# Mutating a nanobody against a SWIM-type domain protein

## Sequences and site

The target was a SWIM-type domain-containing protein from Haloferacales, possibly represented by just one domain: MRRKTTLPPDGLTGRARRARVEPMAVRPLRDGRYVVETDGGTYVVDVEARTCTCPDNAIRHARCKHLRRVAIEITTGLVPPPGRRRATCAVCGDETFVPMDASGPQLCHEHEHHAGDLVHDRETGSLLVATRALHTRADETQTEVGRLVSEFESNTEYGDHEPVFEAVYLDSLPADAGLSKLGSLHTYRFPASRLQRVERGFVGTRSLSEYLAHA

The starting binder was a nanobody of 125 residues: QVQLVESGGGSVQAGGSLRLSCAASGNGGFLLVRGWFRQGPGKEREGVASIAVWDDRIYYTDSVKGRFTISQDNAKNTIYLQMNSLKPEDTAMYFCAGVNYGPLRYLSPSYFDYWGRGTQVTVSS

Computed backbone of the complex, before any changes:
């Protein structure tokens, strides 16, 4: 699909309307800029600098239809934002956008977990805090008892190919200790899709990741 | 590295008004959504208002509709929250936030990556 249109919401006029309804093809460049092909020409958009090579922006300094279209396509997930590239989730095969310099397994939002994420274990329902991504597969990652993560009976419903994450059980915090002991809890290893993110945890004015960093 | 700095907090009598500002600075940041969140004493952080930066879609939590107005000034990289008809239950630490990638949930704090340090708003009865 080379050129696409979008349907306008009610009340759009002018440049905002044209950005949605006019056929344009948007292609990302490696340096974070975009090529926008239209019937009337081909232009280069720099979203971060808020510039476009078209006359409406380059001469009149307006927020042109090309700048608006690139932002729409980024927001709707049709093209990667600056500094990211298209990739396929190693767990589920869904399309995702990862940092340009990302190494190791590429993961969609549902399967990527970061330190401090509040998750529940789909096998037990227990609440955990994710602590680290190992970037290794469940069939290549040992636990401290020497068995591979994929070899545990509780993990038979998850792919052997899945990247492994470490997490701590929130229920293991001593009564009275509060979150300050979070980083000293025993870590366990899980395939990515066994953990399901609930919401990022905030306690007071701090995120859970801050408690892990300071432990 | 996007930095977000709130200002405009303070104390006000019930029925009064305040205007919060949040300036964004730093290199290499491209924000898709910016928003205001608040956390009252003993409560979880909740979304208040957010704006999709590039197409001006605006979202409010129900308890502030008609009283609060989010707006933006793209030339200054700044968003605002005009808070009118303030009530004691609006007392909270107010944070601005932003996100540049991922699924967009406009009032859910777990879907925002960049946060300011917060500014206190206190509404006395």

The site included the target's helical residues V47, E48 and A71 to T76, strand residues R50 and F97, and loop residues R63, G77, P81 and P82. Target H109 and E199 lay in a further part of it. The starting nanobody reached this surface through all three CDR loops and several framework residues.

Every structure and binding effect described here was computed, and none was measured. Numbering runs sequentially along each chain and follows no antibody scheme. Each mutant was made from the best design so far, the incumbent, and compared with it.

## W to F at position 54 and Y to L at position 106

With these two mutations, computed binding went up, and the mutant became the incumbent. In CDR2, W54 had rested against target V47, R50 and A71, with a backbone hydrogen bond to R63. The smaller ring of F54 lay against all of these. CDR3 position 106 made no lasting contact before or after. The pose also shifted, bringing binder R57 onto target L7 and breaking framework contacts with target G204 and T205, so the gain could not be assigned to either mutation.

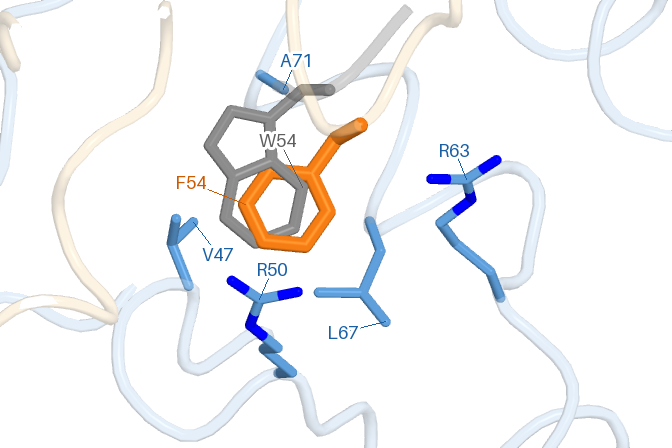
W to F at position 54 beside target V47, R50, R63 and A71, with the old side chain gray, the new one orange and target residues blue. In every panel, a dashed line is a polar contact in that particular model; the text follows the consensus of the predictions, so the two can differ.

## F to V at position 54

Valine scored below the incumbent, and the model could not place the mutant reliably. A short, branched side chain probably could not span the surface from target V47 to R63 that the ring had covered.

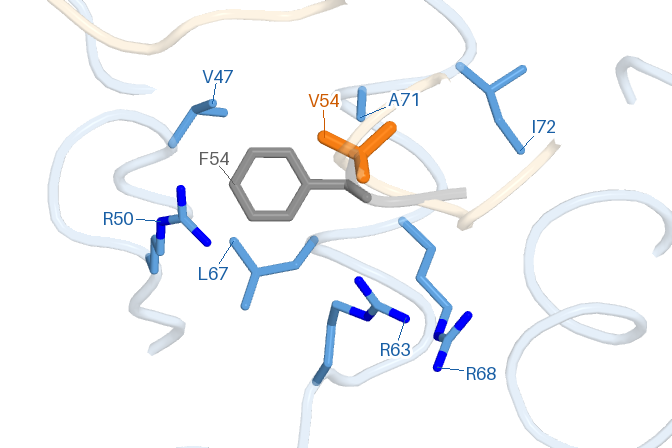
F to V at position 54, laid onto the earlier pose, near target V47, R50, R63 and A71.

## G to E at position 102 and F to W at position 112

Computed binding fell sharply for this CDR3 pair, leaving no dependable pose. Binder G102 had grazed target I74 and F97, and binder F112 had grazed target R200. Glutamate may have crowded a nonpolar spot, though the bulkier tryptophan could also have been responsible.

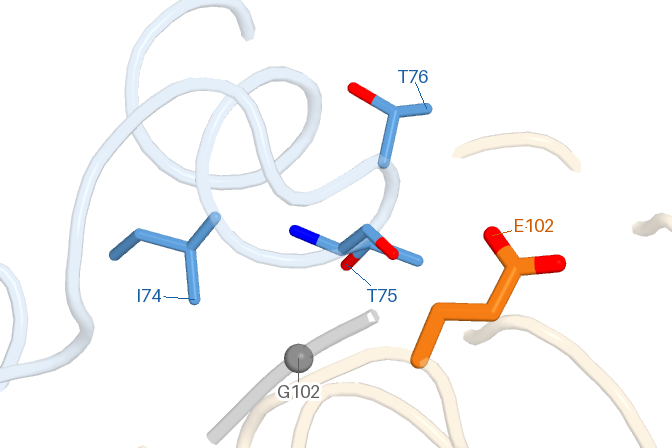
G to E at position 102, with target I74, T75 and T76.

## L to H at position 32 and P to F at position 103

This mutant was much less likely to bind, by the model, and its position on the target was uncertain. L32 in CDR1 had lain against target I74 and T75, a patch plausibly better suited to leucine than to polar histidine. P103 in CDR3 had only brushed target T75 to G77, where a phenyl ring may not have fitted.

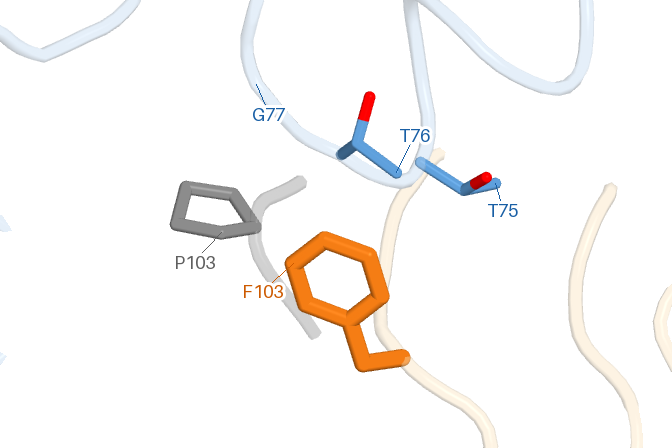
P to F at position 103, laid onto the earlier pose, beside target T75, T76 and G77.

## D to Q at position 55 and G to S at position 102

The pair scored far below the incumbent and yielded no trustworthy complex. D55 in CDR2 had leaned on target I72, and glutamine removed its charge near a surface rich in arginine. Both replacements of binder G102 had now fared badly, suggesting a need for glycine's small size or backbone freedom, although neither was tested alone.

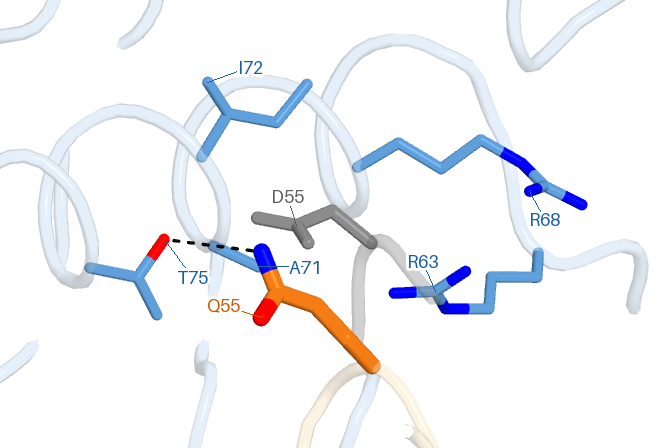
D to Q at position 55, with target R63, R68, I72 and T75.

## P to E at position 103 and L to F at position 104

Computed binding went down steeply, and no convincing pose emerged. Binder L104 had sat against target T75, with P103 at the edge of the same helix end. The partial negative charge at a helix's C-terminus may have disfavored glutamate, or the rigid phenylalanine may have disturbed the loop.

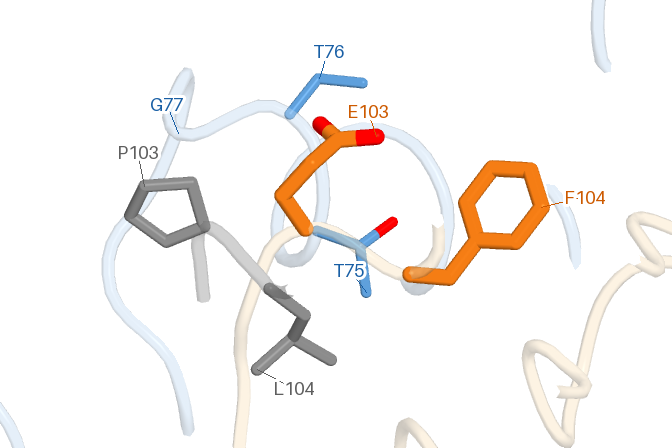
P to E at position 103 and L to F at position 104, beside target T75, T76 and G77.

## F to Y at position 112

The added hydroxyl made the nanobody more likely to bind, by the model, and this mutant became the incumbent. Binder F112 had skimmed target R200, whereas Y112 made no persistent contact, and binder R117 left target T205. The contacts did not explain the gain.

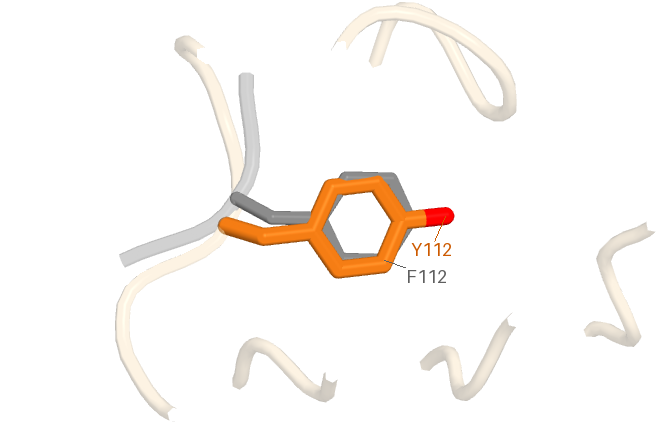
F to Y at position 112, with no target residue near enough to be drawn.

## P to H at position 103 and Y to N at position 111

Together these mutations scored below the incumbent. Binder P103 had by now settled against target G77 and F97, but histidine merely brushed T75. Binder Y111 had lain against target H109, a contact that the shorter asparagine did not keep. A salt bridge from binder D56 to target R63 also disappeared. The thinner contact at both mutated positions probably contributed.

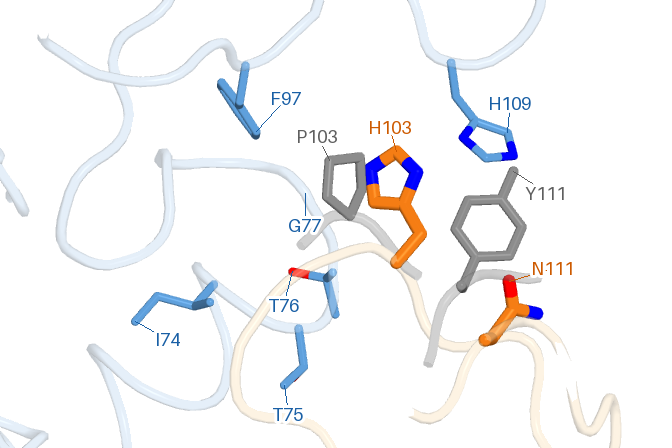
P to H at position 103 and Y to N at position 111, with target T75, G77, F97 and H109.

## N to S at position 100 and P to Q at position 103

Computed binding rose greatly, making this mutant the incumbent. In CDR3, N100 had grazed target P81, while S100 stayed clear. Q103 kept proline's contact with target G77 and exchanged F97 for T75. Binder L32 gained target V47 and binder V33 gained target T75, although CDR2 lost the D56 salt bridge and the D55 contact with target I72.

Being flexible and uncharged, glutamine may have suited the helix end better than phenylalanine, histidine or glutamate. All four came with a second mutation, however, and serine may have shared in this gain.

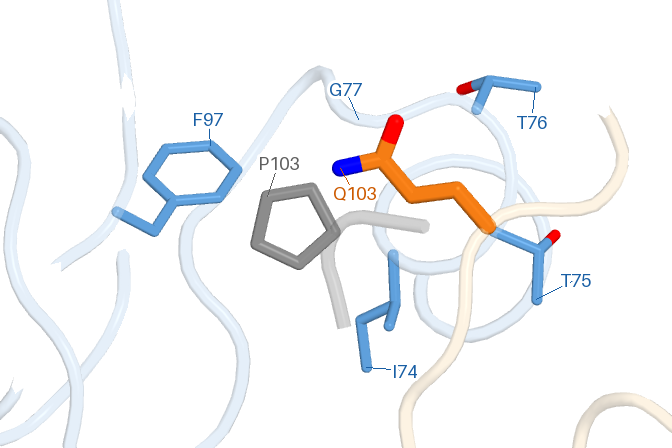
P to Q at position 103, with the old binder laid onto the new pose, beside target T75, G77 and F97.

## R to A at position 57 and P to K at position 109

The model judged this mutant far less likely to bind and could not settle on a pose. R57 in CDR2 had reached target L7 and hydrogen-bonded to T75, despite the nearby positive charge of target R20. Alanine could do neither. Lysine meanwhile replaced a CDR3 proline that had rested on target E199, and any charge attraction evidently failed to rescue the pair.

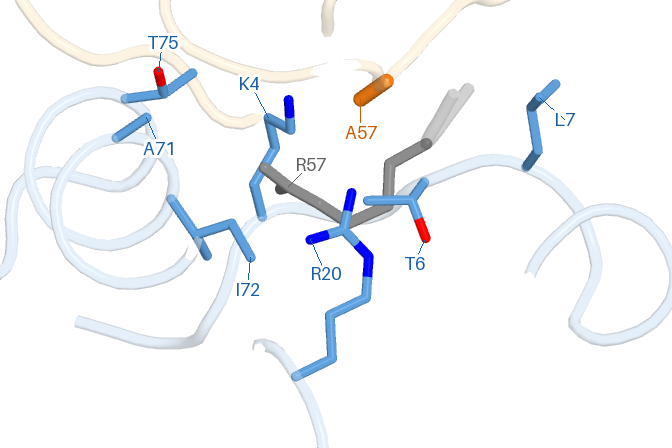
R to A at position 57, with target L7, R20 and T75.

## Y to M at position 101 and S to T at position 110

This CDR3 mutant scored far below the incumbent. Binder Y101 had hydrogen-bonded to target E48 while its ring covered I74, P81 and P82. Methionine, lacking a hydroxyl, lost that bond and lay against target P81, R84 and F97. Binder S110 had hydrogen-bonded to target H109, and T110 did so through a backbone bond. Loss of the tyrosine anchor was a plausible cause, but was not isolated.

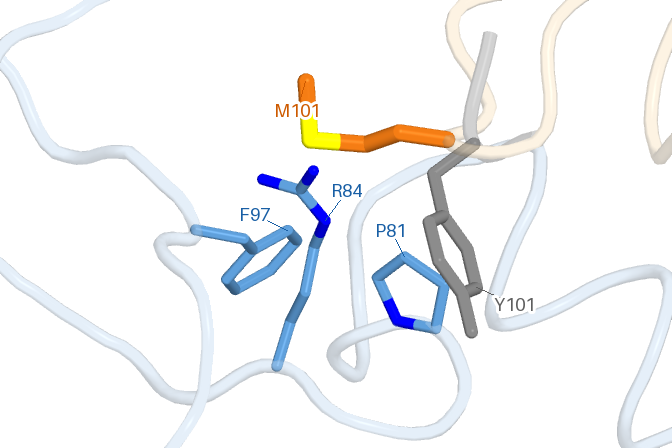
Y to M at position 101, with the old binder laid onto the new pose, near target P81, R84 and F97.

## S to R at position 110 and Y to F at position 111

Computed binding dropped a long way. Binder R110 formed a salt bridge with target E110 in place of serine's hydrogen bond to H109. Binder F111 still lay against target H109, but binder Y101 lost target I74. An exposed salt bridge may have been poor compensation, and the missing hydroxyl at position 111 could also have mattered.

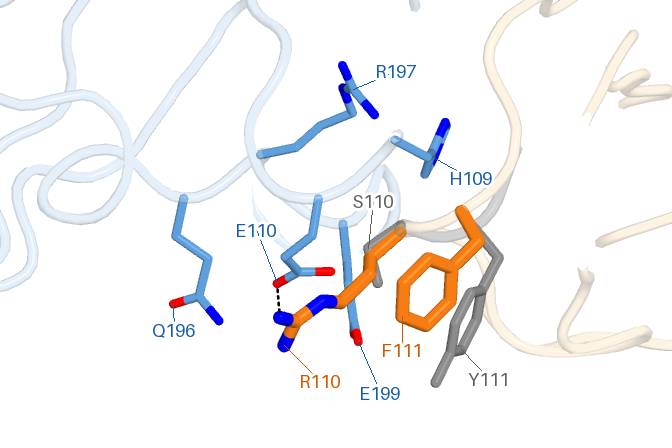
S to R at position 110 and Y to F at position 111, with the old binder laid onto the new pose, near target H109 and E110.

## F to T at position 54

Threonine left the nanobody much less likely to bind, by the model, with no reliable placement. Binder F54 had covered target R50, R63 and A71. As with valine, the result suggested a need for a broad aromatic face, which can lie along arginine side chains.

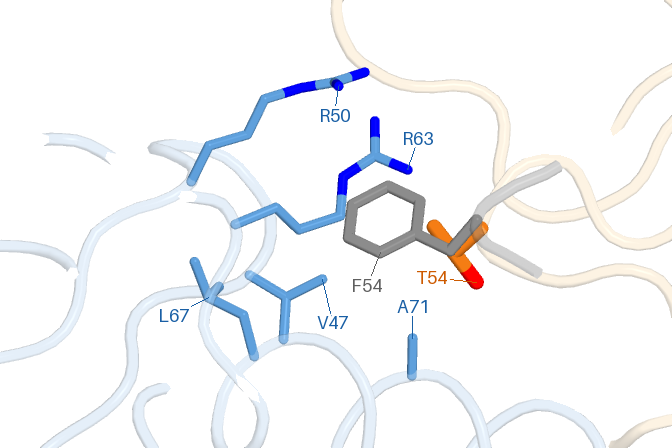
F to T at position 54, laid onto the earlier pose, with target R50, R63 and A71.

## A to Y at position 52 and Y to V at position 101

These mutations sent computed binding far down, and the pose became uncertain. A52 in CDR2 had just reached target T75, perhaps leaving little room for tyrosine. Valine at binder position 101 could neither hydrogen-bond to target E48 nor offer a ring to P81 and P82.

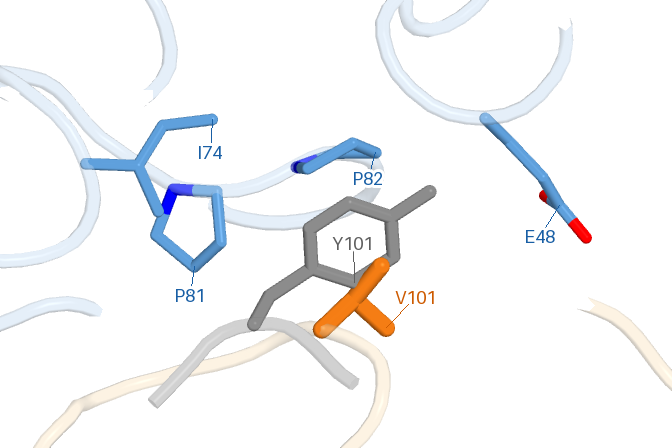
Y to V at position 101, laid onto the earlier pose, with target E48, I74, P81 and P82.

## R to H at position 57 and L to Y at position 104

The mutant scored well below the incumbent and gave no credible complex. Histidine probably lacked arginine's reach to target L7 and T75. Binder L104 had shared a hydrogen bond with target T75, backbone to backbone, and an aromatic replacement may again have displaced the loop.

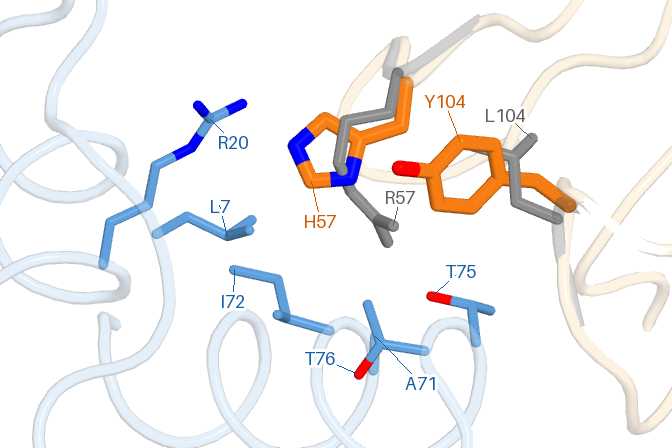
R to H at position 57 and L to Y at position 104, laid onto the earlier pose, near target L7, R20 and T75.

## S to H at position 110

With histidine alone, computed binding went down. Binder H110 made a backbone hydrogen bond to target H109 and lay against H109 and R197, while binder F30 gained target R50. The added contact did not help, perhaps because serine's compact hydroxyl fitted better.

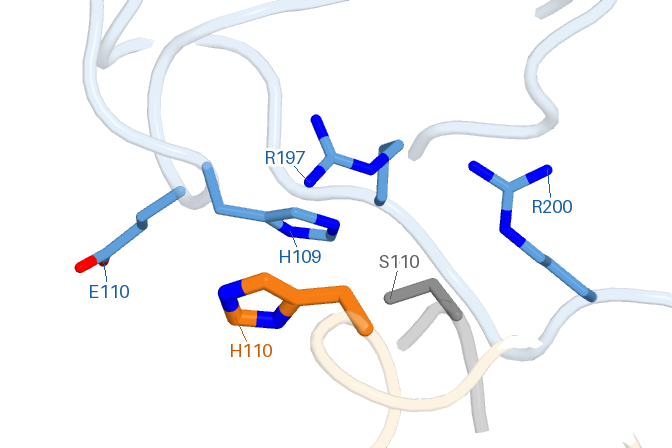
S to H at position 110, with target H109, E110 and R197.

## S to A at position 110

Alanine scored far below the incumbent. Without the hydroxyl, the hydrogen bond to target H109 vanished and the residue only skimmed H109 and R197. Binder P109 also came away from target E199. This single mutation suggested that serine's bond helped hold this part of CDR3 in place.

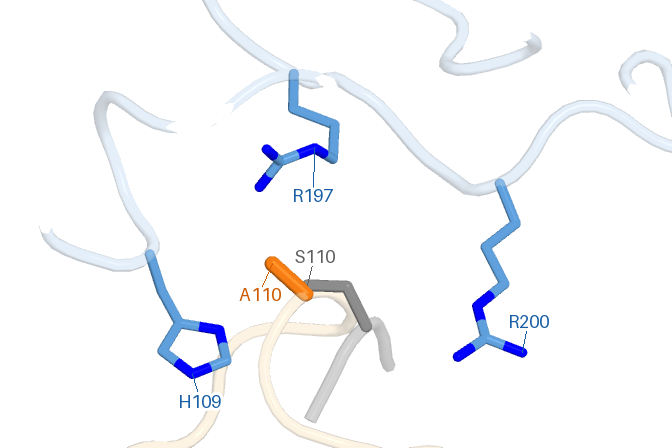
S to A at position 110, with target H109, R197 and R200.

## Y to R at position 101 and Y to L at position 111

By the model, this mutant was far less likely to bind, and its pose was unresolved. Arginine might in principle have paired with target E48, but it removed the ring that lay on I74, P81 and P82. Leucine removed the ring beside target H109, and either loss could have been decisive.

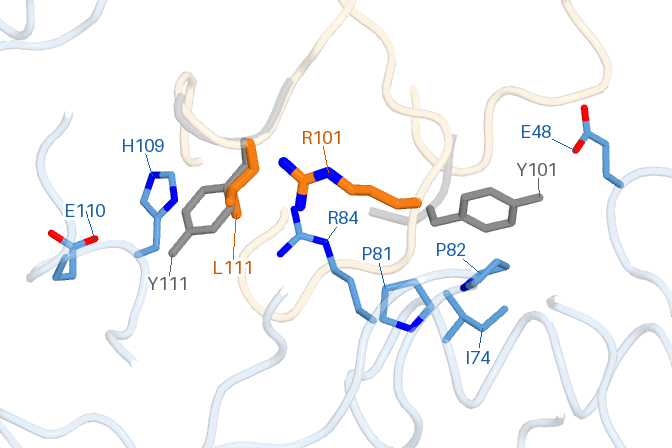
Y to R at position 101 and Y to L at position 111, laid onto the earlier pose, with target E48, I74, P81 and H109.

## The resulting design

The best design overall was the mutant that introduced S100 and Q103, which also carried F54, L106 and Y112. Its computed binding was far above that of the start, and its interface was predicted with confidence.

Its sequence was: QVQLVESGGGSVQAGGSLRLSCAASGNGGFLLVRGWFRQGPGKEREGVASIAVFDDRIYYTDSVKGRFTISQDNAKNTIYLQMNSLKPEDTAMYFCAGVSYGQLRLLSPSYYDYWGRGTQVTVSS

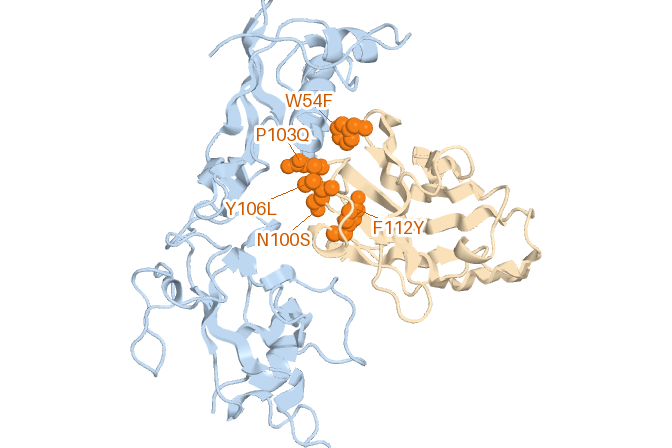
The final complex, with the target pale blue, the binder pale orange and side chains that differ from the start as orange spheres.

## What the predictions favored

The modelled interface centered on the target helix end around I74 and T75. There the predictions favored nonpolar L32 and V33, a long hydrogen-bond donor in R57, a neutral and flexible Q103, and L104 bonded through its backbone. On one flank, they favored an aromatic residue at binder position 54 against target R50, R63 and A71, with Y101 linking target E48 to the I74, P81 and P82 patch. At target H109 they favored the small hydroxyl of S110 and the ring of Y111, with binder P109 against target E199. Tyrosine was preferred to phenylalanine at position 112, for reasons the contacts left open.

The clearest changes to avoid, each tested alone, were small branched residues at position 54 and alanine or histidine at position 110. Paired mutations argued more tentatively against enlarging A52 or G102, shortening R57, putting an aromatic residue at 103 or 104, or replacing Y101 or Y111.